Designing a nanobody against CmtR

The target is CmtR, a helix-turn-helix transcriptional regulator from Actinomycetes, and the sequence used here may be one domain of it. The site spans helices, strands and connecting loops, mixing nonpolar patches with many acidic side chains.

Target sequence: MVKCETREDALARLGKALADPTRCRILVGLVDGISYPAQLAEHLGLTRSNVSNHLSCLRGCGLVVATYEGRQVHYALADEHLARALSELVKVVLAVDTTQPCLNEVGAST

Starting nanobody: QVQLQESGGGLVQPGGSLRLSCAASGSVSSIDSAGWYRQAPGKQREPVAISGLLGTIYYAEPVKGRFTISRDNAQNKVYLQMNSLKPEDTAVYYCWLRVDLRTRGSWGQGTQVTVSS

In silico complex, binder last:
């Protein structure tokens, strides 16, 4: 199957998924092996519906896969490289200068 | 291929304690995530405690404050200290671990824990 998306487009789509702190917490939970919506919601202090909505978004973006196990749904990261990249990204230390504009302030034309 | 063997289960009175141990052997060079699941009769297997690759420690609500997961990566062992046991903790307890992010992990054969007068 030939992909119509460039590598830069795929990175941008991943970036948009990561721009939500709740989705980041869910993705970290999946890397750690917390693979069920009920347990993710319990662990993160979120509603089951909120977690399920984010997981649906991540699945629609191709970042997670769902496997049905009776009444439970197991979620995993869709690609091993994604899982490895996330595990490294959480180690990154950023020196944020809050006195300077950031992407939303600079990248926004308005 | 990873093989897991649980031990430390048994019969205990309510309020008692047990320490479960899980030994991993085979193709185990490092453990990225490890945990314990349980399955009571007529119920689905559910996570009890997970010690995650990124340092997350998850406990199911019914066991918070009573159970403690720990692991010894040098010896490829995972432990579950279970204190203040209740009859509803009765189940087969399974060790789970993942050595490769490409996999969903491996399961042990299970050890029975029975909490009864």
């Amino acid at each position: 199957m030939v992909k119509c998306e460039t590598r830069e487009d795929a990175l941008a789509r991943l970036g948009k998924a990561l721009a939500d702190p709740t989705r980041c917490r869910i993705l970290v939970g999946l890397v750690d092996g917390i693979s069920y919506p009920a347990q993710l919601a319990e662990h993160l202090g979120l509603t089951r519906s909120n977690v399920s909505n984010h997981l649906s978004c991540l699945r629609g973006c191709g970042l997670v896969v769902a496997t049905y196990e009776g009444r439970q749904v197991h979620y995993a990261l869709a690609d091993e490289h994604l899982a490895r990249a996330l595990s490294e990204l959480v180690k990154v230390v950023l020196a944020v200068d809050t006195t300077q504009p950031c992407l939303n302030e600079v990248g926004a034309s308005t | 291929q990873v093989q897991l063997q649980e031990s430390g289960g048994g019969l205990v009175q309510p309020g008692g304690s047990l320490r479960l141990s899980c030994a991993a052997s085979g193709s185990v060079s490092s453990i990225d995530s490890a945990g314990w699941y349980r399955q009571a009769p007529g119920k689905q297997r559910e996570p009890v405690a997970i010690s995650g690759l990124l340092g997350t420690i998850y406990y199911a609500e019914p066991v918070k404050g009573r159970f403690t997961i720990s692991r010894d990566n040098a010896q490829n062992k995972v432990y579950l200290q279970m204190n203040s046991l209740k009859p509803e903790d009765t189940a087969v307890y399974y060790c789970w671990l993942r050595v490769d992010l490409r996999t969903r992990g491996s399961w042990g054969q299970g050890t029975q824990v029975t909490v009864s007068s």

Numbering runs sequentially along each chain, without an antibody scheme. At the start, the nanobody's CDR2 lies against target V31, D32, I34 and H43, while its CDR3 reaches target E69, H74, E80 and A83. Each variant is made from, and compared with, the best design so far, called the current lead. All structures and binding effects described here come from computation, not measurement.

The first variant changes S to Y at position 33 and R to Q at position 104. Binder S33 hydrogen-bonds to the backbone of target D32, and binder R104 forms a salt bridge with target E69 while resting on target H74. The pair is expected to reduce affinity sharply. No reliable bound structure emerges, so the cause is uncertain: tyrosine may crowd the interface, and neutral glutamine cannot keep the salt bridge.

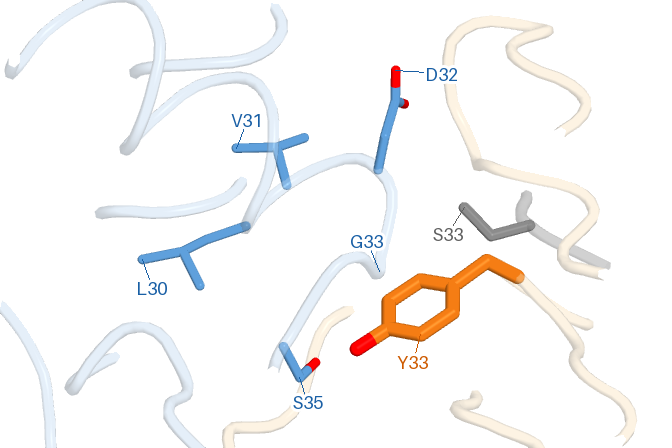
S to Y at position 33, with the old side chain gray, the new one orange, and target residues including V31, D32 and G33 blue. Here and below, any dashes link polar atoms that lie close in one sampled model; the text counts only contacts that most of the models share.

Next come I to F at position 50 and R to S at position 102. The isoleucine touches target I34, and the arginine lies against target E80. These mutations are expected to enhance affinity, and both enter the current lead. Binder F50 covers target G33 as well as I34, while the serine makes no lasting contact. A flat ring plausibly suits the exposed backbone of a glycine, though removing the arginine may also help.

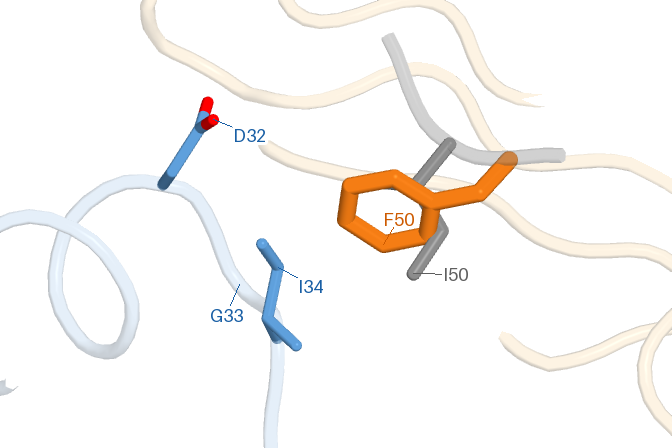
I to F at position 50, beside target D32, G33 and I34.

The following variant changes L to F at position 53 and T to S at position 103. The leucine touches target D32 and bonds to it through the backbone, while the threonine contacts target D79. The expected result is enhanced affinity, so both mutations are carried forward. Binder F53 keeps those bonds and adds contact with target V31, and the serine only grazes target H74 and A76. Broader nonpolar coverage may help, but neither mutation is tested alone.

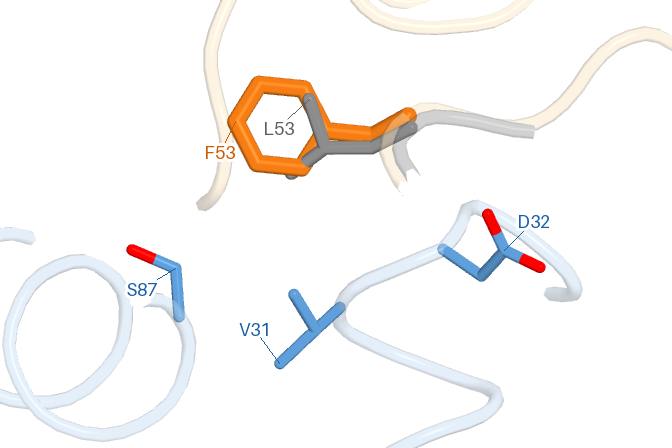
L to F at position 53, with target V31, D32 and S87.

F to Y at position 53 is then paired with S to N at position 102. The phenylalanine rests on target V31 and D32, and the serine now brushes target A76, L77, D79 and E80. Predicted affinity is essentially unchanged, and the current lead stays. The tyrosine keeps target D32 but loses V31, while the asparagine bonds to the backbone of target L77 and touches target A83. Both may be tolerated, or their effects may cancel.

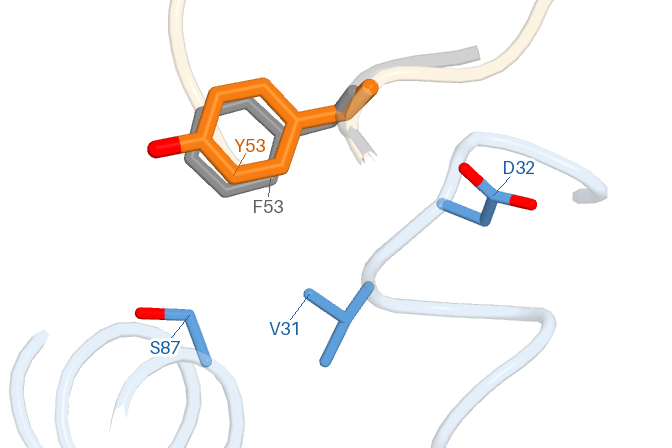
F to Y at position 53, near target V31, D32 and S87.

Another variant changes G to F at position 55 and R to P at position 98. The glycine skims target D32, and the arginine hydrogen-bonds to the backbone of target L30 and V31. A large reduction in affinity is expected, and the complex cannot be modelled with confidence. Proline cannot donate arginine's hydrogen bonds and may bend CDR3, while phenylalanine may not fit where glycine does.

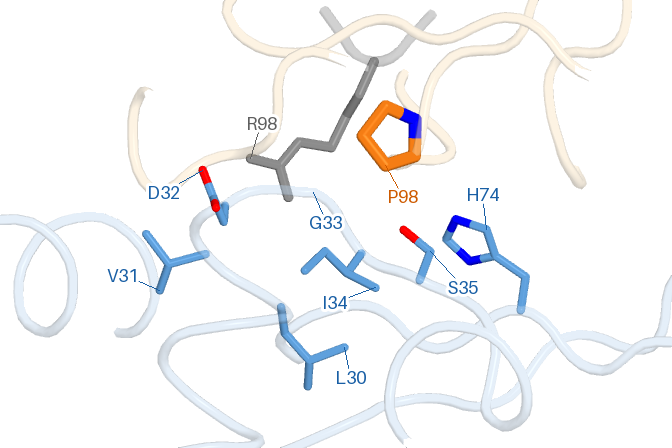
R to P at position 98, overlaid on the earlier design's pose near target L30 and V31.

The next mutations are G to H at position 52 and G to Q at position 105. The first glycine lightly contacts target D32, and the second bonds through its backbone to target H74. Together they are expected to reduce affinity greatly. There is no dependable pose to inspect, but at least one position may need glycine's small size or backbone freedom.

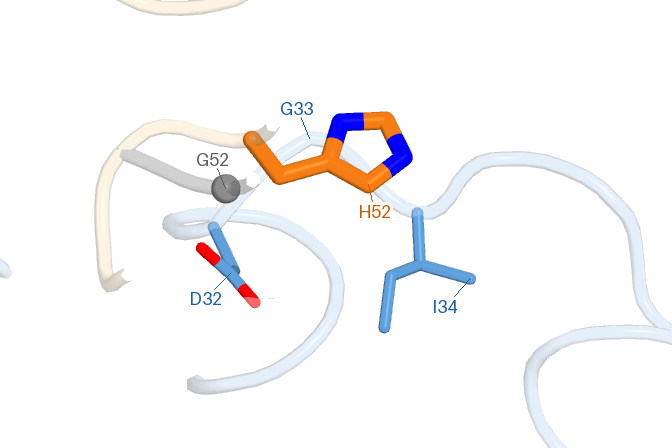
G to H at position 52, beside target D32, G33 and I34.

A single mutation follows, D to S at position 32 of the binder, where the CDR1 aspartate has no persistent contact with the target. It is expected to enhance affinity and joins the current lead. The serine has no steady partner either, so direct contacts do not explain the gain. Removing a negative charge may ease repulsion from this acidic site. Elsewhere, binder P47 regains contact with target Q39, binder D100 and L101 engage target E80, and binder F53 loses target V31.

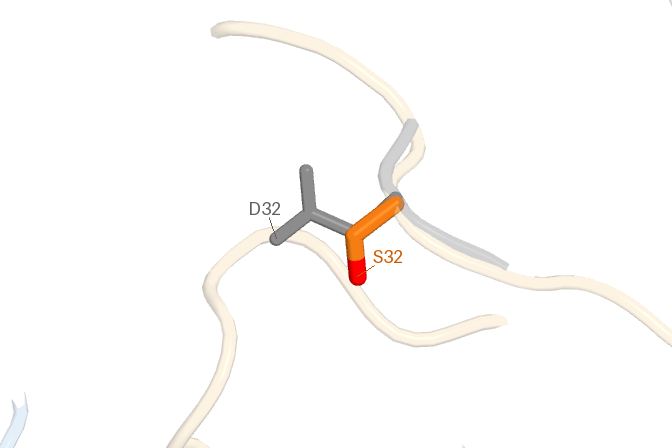
D to S at position 32 of the binder, with no target residue close enough to draw.

F to T at position 50 is combined with L to E at position 54. The phenylalanine now spans target D32, G33, I34 and H43, and the leucine sits against target V31, D32 and V90. This combination is expected to reduce affinity severely, and it yields no trustworthy pose. Threonine probably covers too little surface, and glutamate would bring a negative charge among valines and beside an aspartate.

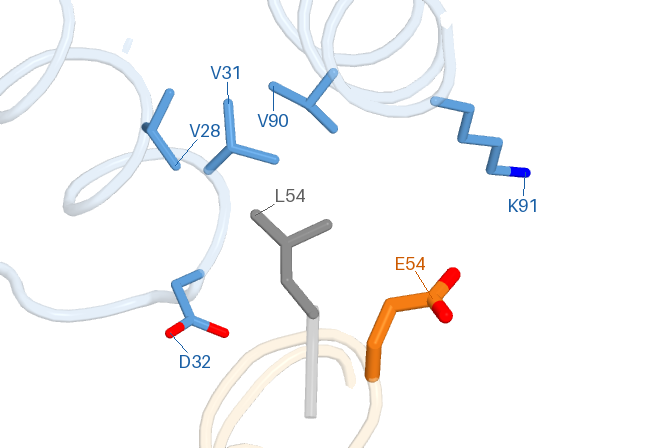
L to E at position 54, overlaid on the earlier design's pose near target V31, D32 and V90.

The next variant changes Y to L at position 58 and L to Y at position 101. Binder Y58 hydrogen-bonds to target E42 and leans on target H43. Binder L101 contacts target A83 and R84, with a backbone bond to target E80. Expected affinity falls steeply. The new leucine touches target I34 and H43 but has no hydroxyl for E42, and the new tyrosine meets target R84 and S87 without the E80 bond. Either missing bond could contribute, as could the loss of those from binder Y37 to target Q39 and binder W96 to target Y36.

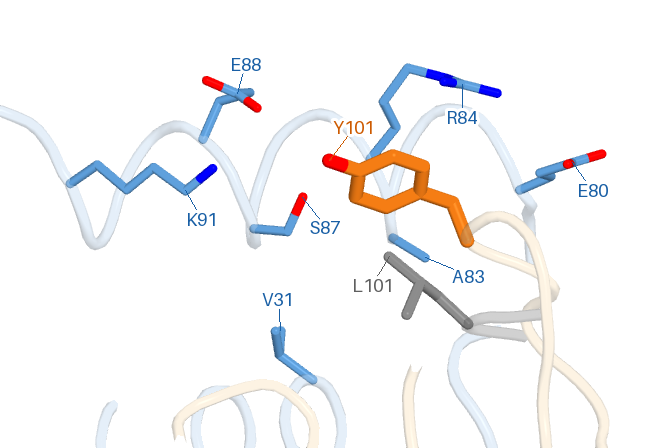
L to Y at position 101, with target E80, A83, R84 and S87.

S to I at position 102 is tried alone. In the current lead, this serine touches target L77 and hydrogen-bonds with target E80 through both side chain and backbone. The mutation is expected to reduce affinity. Isoleucine lies against target L77, D79 and E80 but makes none of those bonds, suggesting that nonpolar contact is a poor substitute on this acidic stretch.

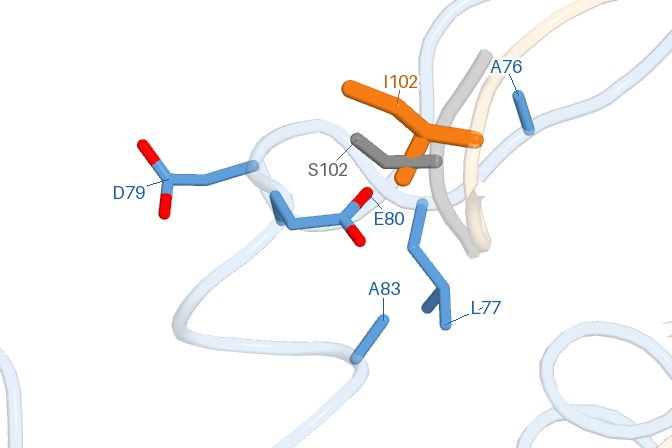
S to I at position 102, beside target L77, D79 and E80.

Then F to Y at position 53 accompanies L to W at position 101. The phenylalanine contacts target D32, and the leucine meets target E80, A83 and R84. The two are expected to reduce affinity substantially. Tyrosine preserves the contacts at position 53, while tryptophan spreads onto target V31 and S87 but loses the backbone bond to E80. As with tyrosine at position 101, the bond from binder W96 to target Y36 disappears, so a large ring here may displace CDR3.

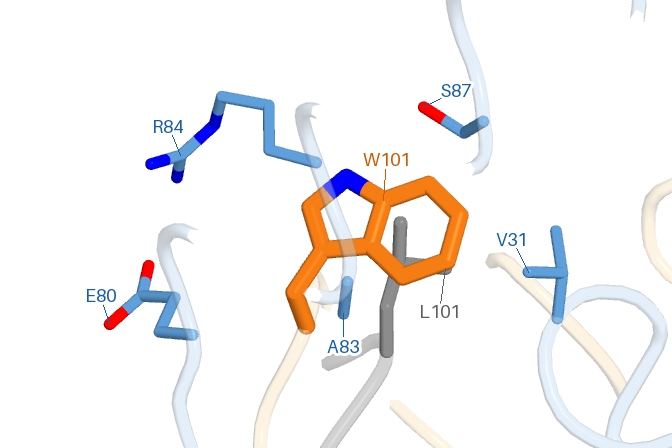
L to W at position 101, among target V31, E80, A83, R84 and S87.

Another variant changes F to L at position 53 and S to R at position 102, restoring the starting residues. The phenylalanine lies on target D32, and the serine bonds to target E80. Affinity is expected to be much reduced. Leucine retains the contacts with target D32, whereas arginine trades the E80 bonds for bonds to the backbone of target L77 and A78. Although its charge suits the site, arginine may be too long to let the loop sit as before.

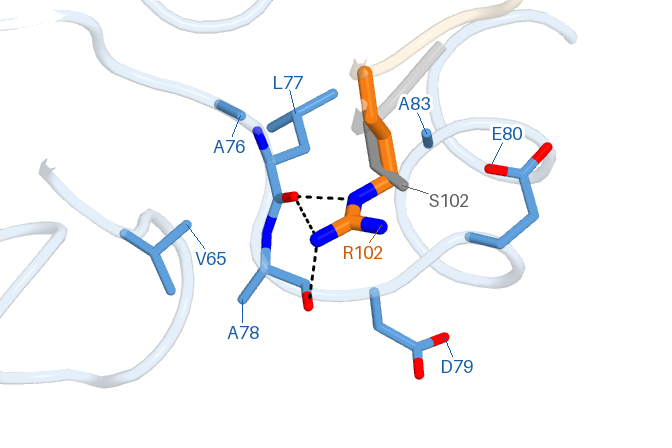
S to R at position 102, near target L77, A78, D79 and E80.

Next are F to I at position 50 and F to I at position 53. The first ring covers target D32, G33, I34 and H43, and the second touches target D32. These mutations are expected to reduce affinity strongly. Binder I50 reaches only target G33 and I34, and binder I53 keeps just part of the backbone bonding to target D32. The smaller, branched side chains probably cover this loop less well.

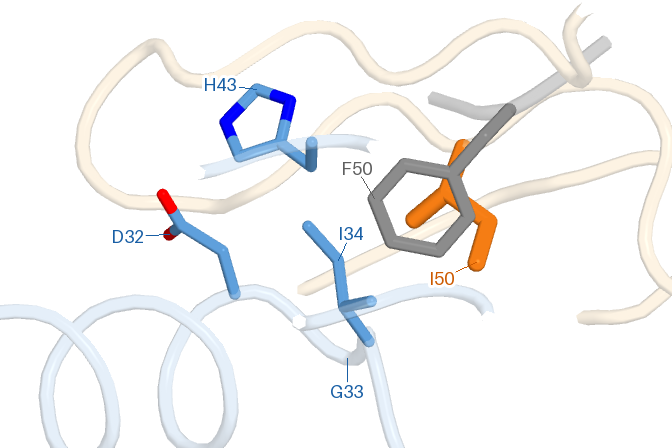
F to I at position 50, with target D32, G33, I34 and H43.

L to I at position 54 comes with T to S at position 56. The leucine contacts target V31, D32 and V90, and the threonine hydrogen-bonds to target D32. Reduced affinity is expected. Serine keeps the hydrogen bond, but isoleucine no longer reaches target V90. Leucine's shape may therefore matter, though a role for threonine's methyl group cannot be excluded.

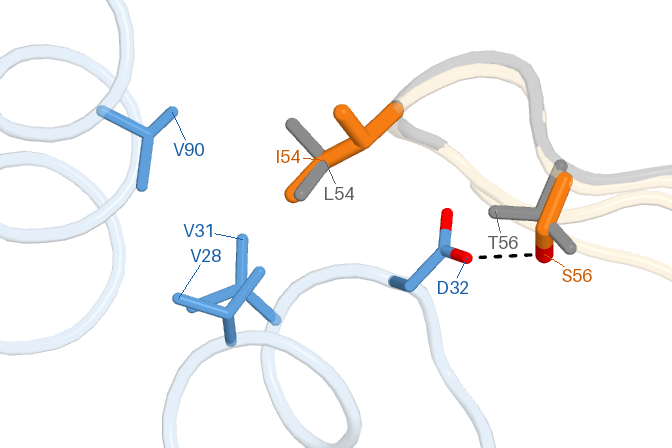
L to I at position 54 and T to S at position 56, near target V31, D32 and V90.

The next variant changes only S to E at position 102, replacing the serine that touches target L77 and bonds to target E80. It is expected to reduce affinity by a wide margin. The glutamate scarcely meets target E80, and neighbouring binder L101 loses its own bond to that residue. Repulsion from target D79 and E80 is the likely cause.

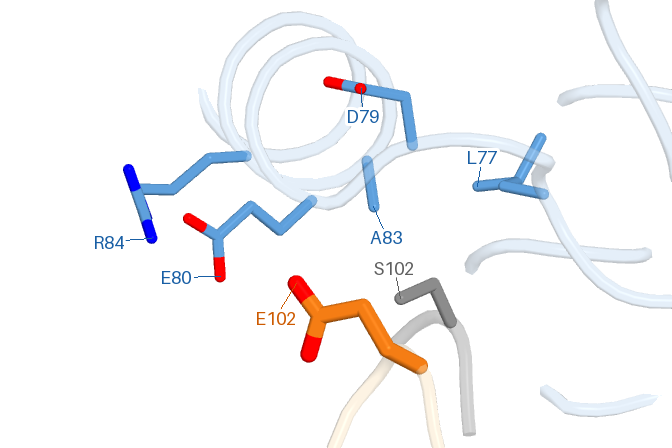
S to E at position 102, beside target L77, D79 and E80.

F to Y at position 53 is now joined by R to E at position 104. The phenylalanine contacts target D32, and the arginine lies across target T67, E69 and H74, forming a salt bridge with E69. The expected reduction in affinity is large. Tyrosine keeps target D32 and adds V31, but glutamate finds no stable contact. Charge reversal is the likelier culprit, since this tyrosine appears in an earlier variant with little net effect.

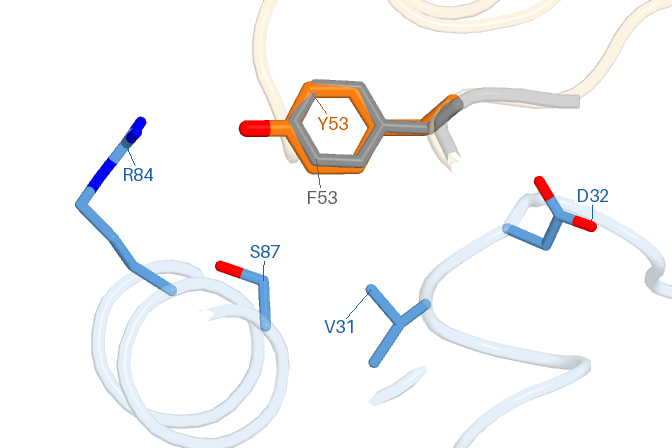
F to Y at position 53, with target V31, D32, R84 and S87.

S to R at position 102 is paired with S to T at position 103. The first serine bonds to target E80, and the second only brushes target H74 and A76. This pair is expected to reduce affinity. Arginine bonds to the backbone of target L77, and threonine grazes target H74. Both binder positions 101 and 102 lose their hydrogen bonds to target E80, which may explain the decline.

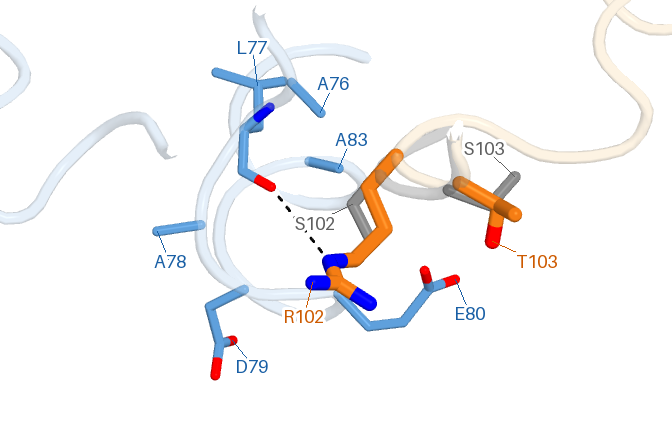
S to R at position 102 and S to T at position 103, near target A76, L77, D79 and E80.

A further variant changes F to L at position 50 and S to L at position 102. The ring spans target D32, G33, I34 and H43, and the serine bonds to target E80. The mutations are expected to reduce affinity. Binder L50 touches only target I34, and binder L102 contacts target L77, D79 and E80 without hydrogen bonds. Lost coverage and lost polar bonds probably both contribute.

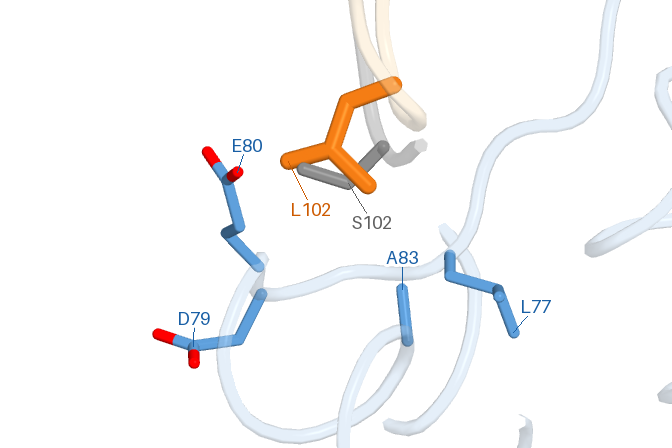
S to L at position 102, with target L77, D79, E80 and A83.

The best design overall carries D to S at position 32, I to F at position 50, L to F at position 53, R to S at position 102 and T to S at position 103. Together these are expected to enhance affinity greatly over the start, and the interface is modelled with confidence.

Final nanobody: QVQLQESGGGLVQPGGSLRLSCAASGSVSSISSAGWYRQAPGKQREPVAFSGFLGTIYYAEPVKGRFTISRDNAQNKVYLQMNSLKPEDTAVYYCWLRVDLSSRGSWGQGTQVTVSS

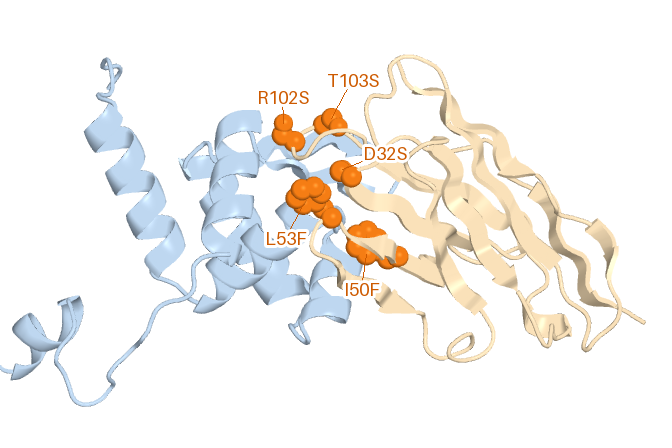
The final complex, with the target pale blue, the binder pale orange and the side chains that differ from the start as orange spheres.

Against CmtR, the predictions favor a CDR2 that covers the target loop around D32: phenylalanines at binder positions 50 and 53, a leucine at 54 reaching target V90, and hydroxyls at 56 and 58 for target D32 and E42. In CDR3, they favor arginine at 98 for the target backbone, leucine at 101 and a small polar serine at 102 beside target E80, and arginine at 104 for target E69. Hydrogen bonds from binder Y37 to target Q39 and binder W96 to target Y36 appear to support this arrangement.

The predictions argue against negative charge at binder positions 32 and 102, and against nonpolar or long side chains at 102. Less certainly, because the evidence comes from paired mutations, they disfavor acids at 54 and 104, large rings at 33 and 101, proline at 98, smaller residues at 50, and bulky replacements for the glycines at 52, 55 and 105.